Student: The target is a nucleotidyltransferase domain-containing protein from Mucilaginibacter. Where does the minibinder sit on it?

Target sequence: MITAFNLIRETLHHNSDITGPISAFAFGSATRPDTKPNDMDLLIVYHEAWQPELIRQLLRDIHLPIHLIFMLPDEQIETNFIALQECIALEF

Starting binder: MSKLEFYKQIIKNMLAATRKIRRLLRAAMAGDPDARKELNGMPDKDAEELVKDAEKLEKYLEKIKEPTDEEFEEALDAFLRWRRKLQELKDKN

In silico complex, binder last:
Amino acid sequence: MITAFNLIRETLHHNSDITGPISAFAFGSATRPDTKPNDMDLLIVYHEAWQPELIRQLLRDIHLPIHLIFMLPDEQIETNFIALQECIALEF
Amino acid sequence: MSKLEFYKQIIKNMLAATRKIRRLLRAAMAGDPDARKELNGMPDKDAEELVKDAEKLEKYLEKIKEPTDEEFEEALDAFLRWRRKLQELKDKN
């Protein structure tokens, strides 16, 4: 699982010139050291309406299923999702 | 806090946000200039549609007491879909 998150991080970093600014966070069972999850939970905080589809396309080829949640900054603030889901930032 | 308590709190936050925005939409329909500015001059027809959707969303969220993983995911998806419709209608004007 850590290798899969590193691949996600590198994919987003390599394509940062076309994605525009985003923030990516891992959450769910895949962030826990004592689990073997079947998929990866990823939150993307985005800013422009075109970004989600591009990011879905960029991450399409990663071998484990990725459960993607997209939020605008205001939606993340309103839900407090990052804090309440104890998300871990994928820095790139 | 347990996973269930995190789910409950996120649902509570979504309900509060839905109610706050519904009140903003109704204020704009009533002619409040600050509300109309916040909604980028959204036509009353579009605001009314969003209010009706918000009322359905609120009733749905209010009924969720002990969310399972699936119920939480459905609730989050419903809220984010409504938020996207709001944003699309704001950006249309």

Tutor: Binder helices 1 and 4 cover a site combining the target's nonpolar I69, M71, L72, F81 and L84 with polar Y46 and T79 and acidic E75 and E78. All structures and outcomes here are computed, not measured.

Student: With that design as the baseline, could E73S plus Q87Y boost affinity?

Tutor: No, predicted binding falls sharply. In the baseline's helix 4, E73 grazes target H67 and Q87 rests against target L72. Tyrosine may be too bulky there, but the mutant has no reliable pose to check.

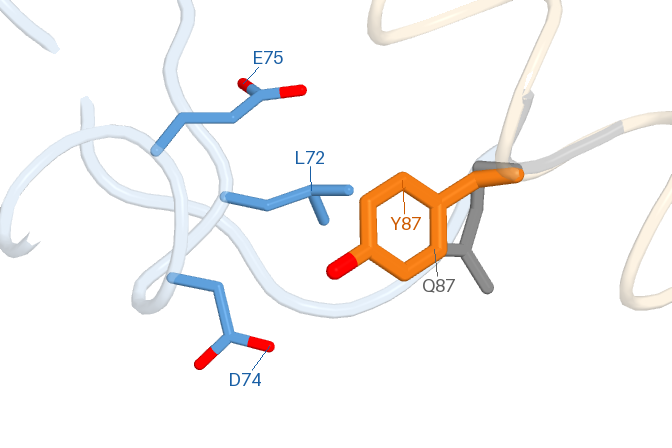
Q87Y overlaid on the baseline pose near target L72, D74 and E75, with the old side chain gray, the new orange and target residues blue. Throughout, dashed lines are the polar contacts of just the one model drawn; the discussion ignores those that don't recur across predictions.

Student: What do A17Y and R84K do to the strength of the complex?

Tutor: They greatly weaken it in the prediction. Binder A17 lies against target E78, while binder R84 hydrogen-bonds to target Y46 and the F70 backbone and pairs with E75. Lysine keeps the charge but may not sustain that network; tyrosine could also crowd E78.

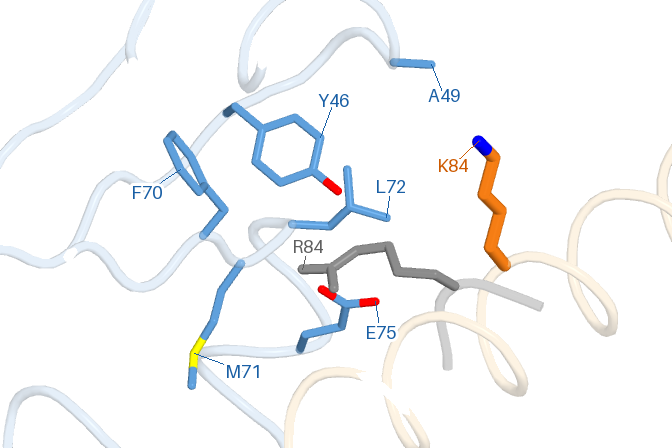
R84K beside target Y46, F70 and E75.

Student: What's the effect of I10A with E73Q?

Tutor: Negative, and predicted to be strongly so. I10, on binder helix 1, nestles against target L84 and Q85. Alanine plausibly leaves a gap, though this pair cannot separate the two replacements.

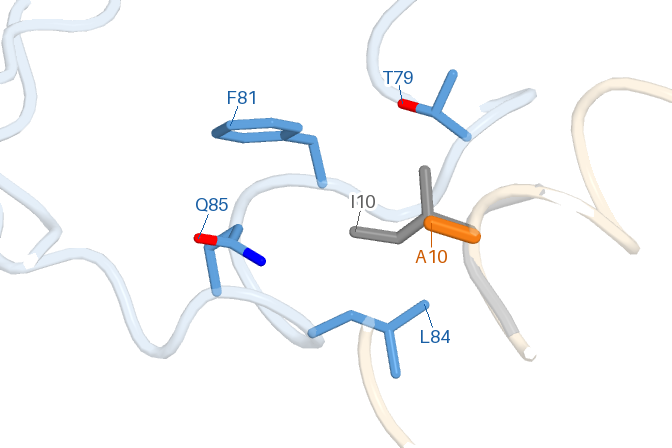
I10A overlaid on the baseline pose near target F81, L84 and Q85.

Student: Is binding lower or higher after E73I and Q87N?

Tutor: Much lower, as modelled, with no dependable placement. The shorter asparagine might fall short of target L72, or isoleucine might suit the polar edge by target H67 poorly.

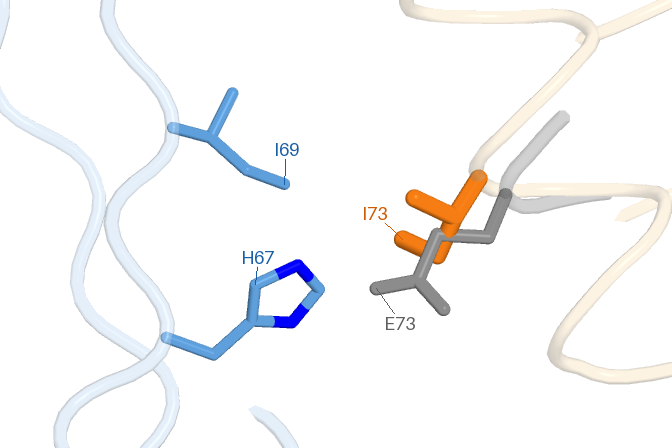
E73I beside target H67 and I69.

Student: True or false: the mutant with A17H and R83Y binds about as well as the baseline?

Tutor: False; it is predicted to bind far worse. Binder R83 leans on target E75 and forms a salt bridge with E78, which binder A17 also touches. Tyrosine cannot supply that positive charge, and histidine may need too much room.

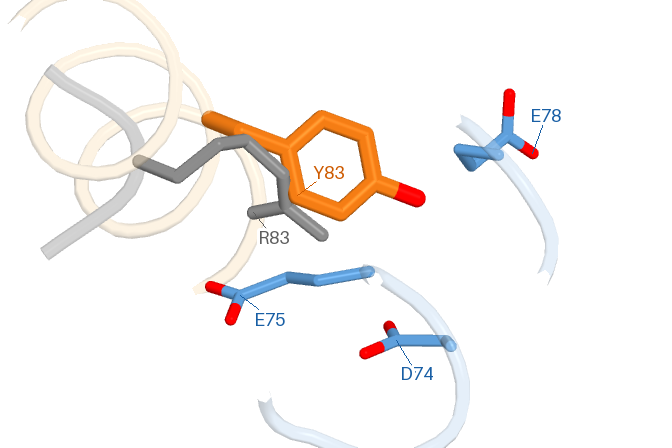
R83Y beside target D74, E75 and E78.

Student: Will L80E with Q87E let the binder engage more strongly?

Tutor: No, less strongly by prediction, and its placement becomes uncertain. Binder L80 sits against target M71 and E75, so glutamate there would plausibly face a like charge. The replacement beside target L72 could also matter.

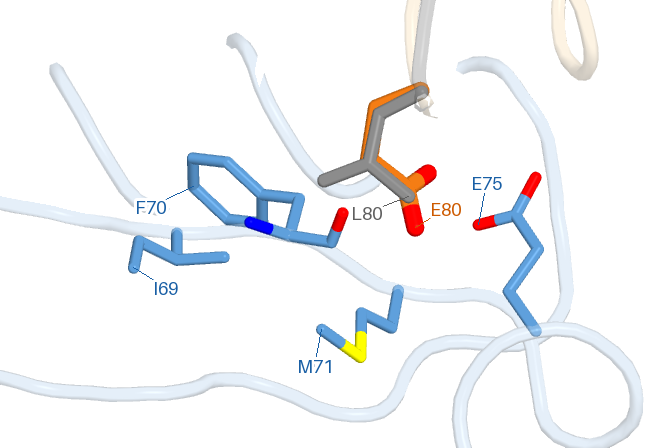
L80E overlaid on the baseline pose near target M71 and E75.

Student: Could Q87E alone boost affinity?

Tutor: Yes, predicted binding improves, and this becomes the baseline. Glutamate touches target L72 just as glutamine does, so the contacts don't explain the gain. It does point to L80E as the previous mutant's liability.

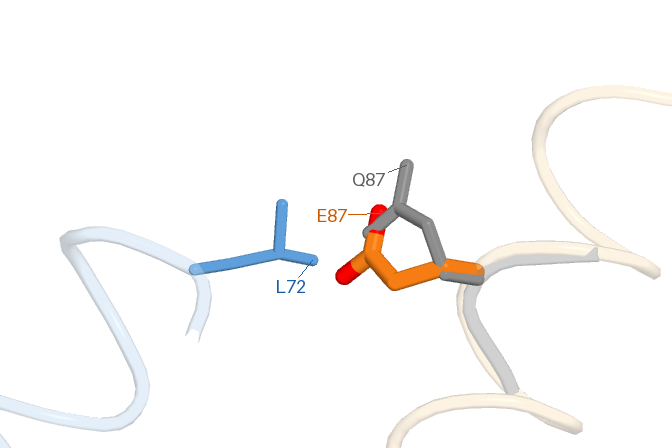
Q87E beside target L72.

Student: What do N13S and R84M do to the complex?

Tutor: They are expected to weaken it severely. Binder N13 hydrogen-bonds to the backbone of target T79, which serine may not reach. Methionine cannot reproduce binder R84's polar links to target Y46, F70 and E75. Either loss might suffice.

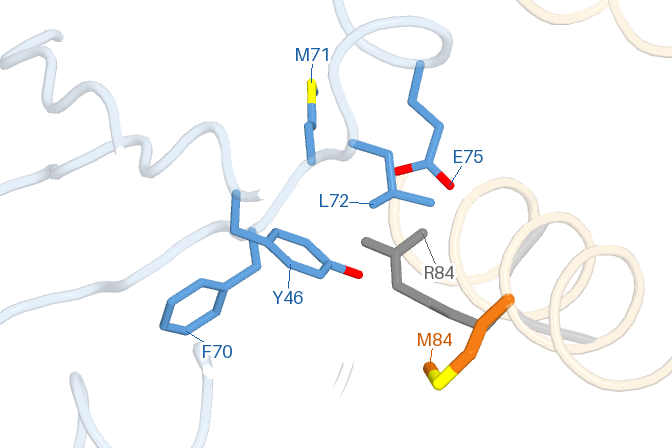
R84M overlaid on the baseline pose near target Y46, F70 and E75.

Student: And the effect of I21P?

Tutor: Negative, with a large predicted drop. Binder I21 only brushes target E78, so there is little contact to lose. Proline lacks a backbone hydrogen-bond donor and probably distorts helix 1.

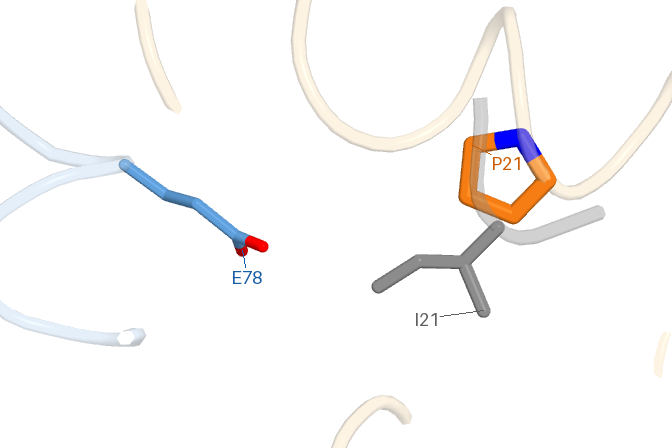
I21P beside target E78.

Student: Is binding lower or higher after Y7N and E73Q?

Tutor: Higher, as computed, and both join Q87E in the baseline. Binder Y7 hardly meets target Q85, whereas N7 hydrogen-bonds to it. Binder Q73 settles against target H67, which E73 only skims. Either or both could account for the gain. Since E73Q is tolerated here, I10A looks the likelier cause of that earlier pair's drop.

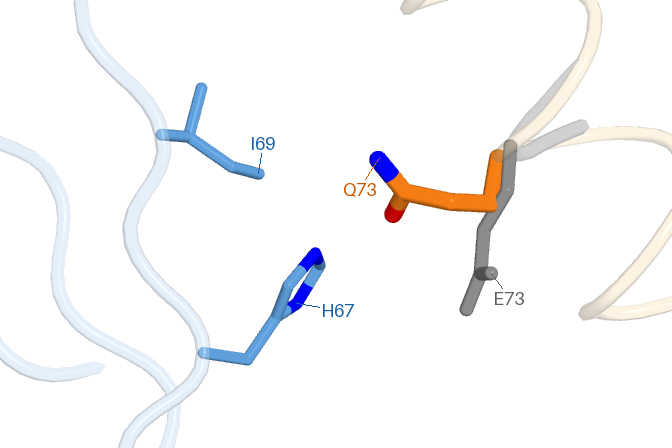
E73Q beside target H67 and I69.

Student: True or false: Q73H with L80V leaves binding about equal?

Tutor: False; modelled binding is far worse, with no trustworthy pose. Valine is shorter and less helix-friendly than leucine, and may lose the contact with target E75. Histidine may also fit against target H67 less well than glutamine.

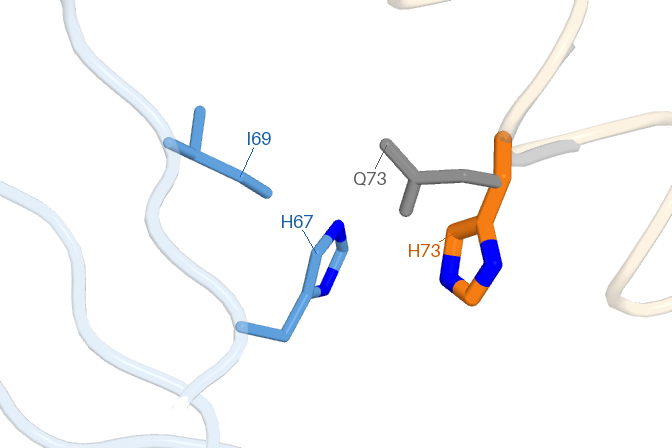
Q73H overlaid on the baseline pose near target H67 and I69.

Student: Will A17V and R83K give a stronger hold?

Tutor: No, a much weaker one is predicted. Both positions meet target E78 in the baseline. Lysine may miss arginine's salt-bridge geometry, or valine may crowd the space alanine fits. Keeping the charge is not enough for this pair.

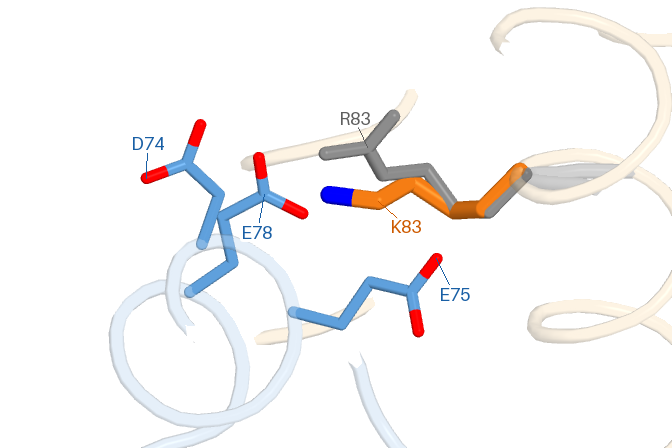
R83K overlaid on the baseline pose near target D74, E75 and E78.

Student: Could N13L raise affinity?

Tutor: No, expected binding drops steeply. Leucine is close to asparagine in size but cannot make its side-chain hydrogen bond to the target's T79 backbone. As a lone replacement, it suggests that this bond helps anchor helix 1.

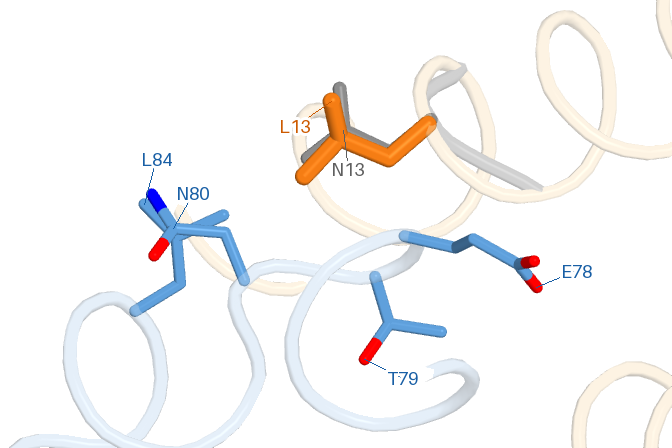
N13L overlaid on the baseline pose near target E78, T79 and N80.

Student: What does Q73G do to the complex's strength?

Tutor: Weakens it, according to the prediction. Glutamine's contact with target H67 disappears, and glycine makes no lasting contact of its own. Its flexibility may also loosen helix 4.

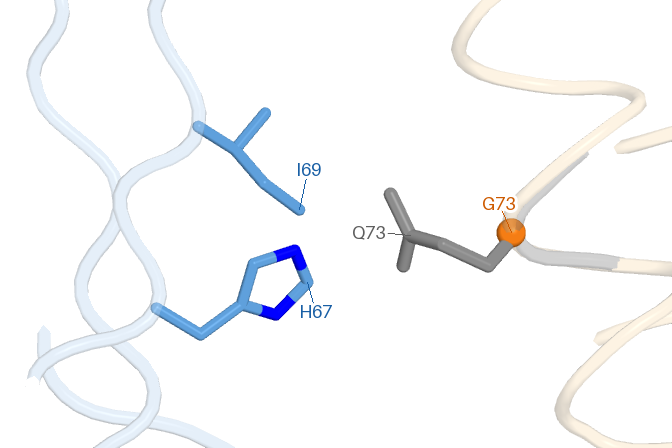
Q73G beside target H67 and I69.

Student: How do I10E and Q73L affect binding?

Tutor: Negatively; the computed loss is large. In the baseline, binder I10 fits against target F81, L84 and Q85, a largely nonpolar patch where burying a charge is probably costly. Leucine beside target H67 may contribute too.

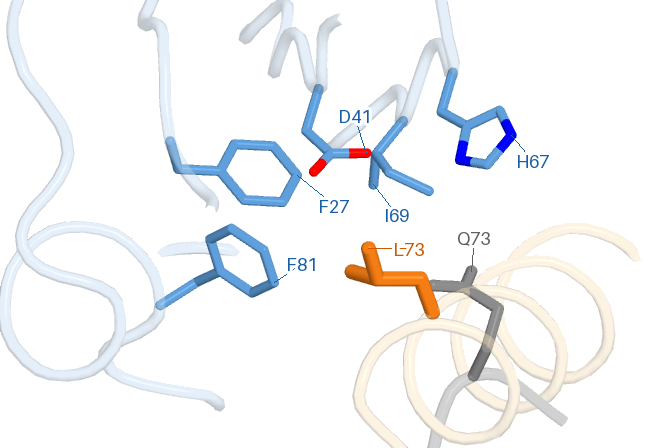
Q73L beside target H67, I69 and F81.

Student: Is binding lower or higher with F6Q and Q73D?

Tutor: Higher, in the prediction, so both enter the baseline. Binder F6 simply lies against target L84 and E86. Q6 still touches L84 and adds hydrogen bonds to target R32, E86 and the L84 backbone. Binder D73 has only a glancing contact with target H67, so Q6 plausibly drives the gain, though neither replacement is tested alone.

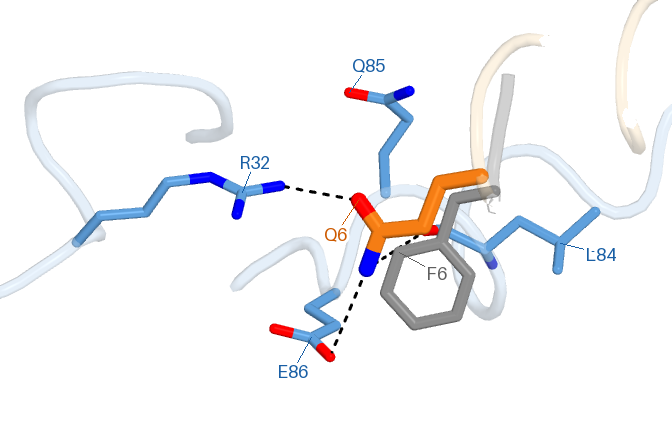
F6Q beside target R32, L84, Q85 and E86.

Student: Which design is best overall?

Tutor: That last mutant, which differs from the start by F6Q, Y7N, E73D and Q87E. It is predicted to bind far better, with a confidently modelled interface.

Final binder: MSKLEQNKQIIKNMLAATRKIRRLLRAAMAGDPDARKELNGMPDKDAEELVKDAEKLEKYLEKIKEPTDEEFDEALDAFLRWRRKLEELKDKN

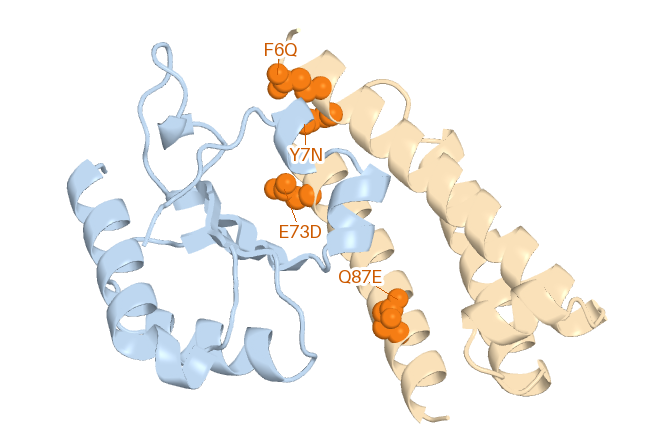
The final complex, with the target pale blue, the binder pale orange and side chains that differ from the start as orange spheres.

Student: So what does this target want from a binder?

Tutor: On helix 1, the predictions favor hydrophobic I10 against target F81 and L84, and an amide at position 13 for the target's T79 backbone. Binder Q6 and N7 offer hydrogen bonds to the target's polar rim of R32, Q85 and E86. Position 17 seems best kept small, though it changes only in pairs.

On helix 4, they favor R83 and R84 facing target E78 and E75, leucine at 80 by target M71, and glutamate at 87 by target L72. Binder F72, L76 and F79 add nonpolar contacts but go untested, while position 73 accommodates glutamine or aspartate.

The predictions disfavor leucine at 13, proline at 21, glycine at 73 and glutamate at 80. Paired replacements also caution against shrinking or charging I10, or giving up either arginine.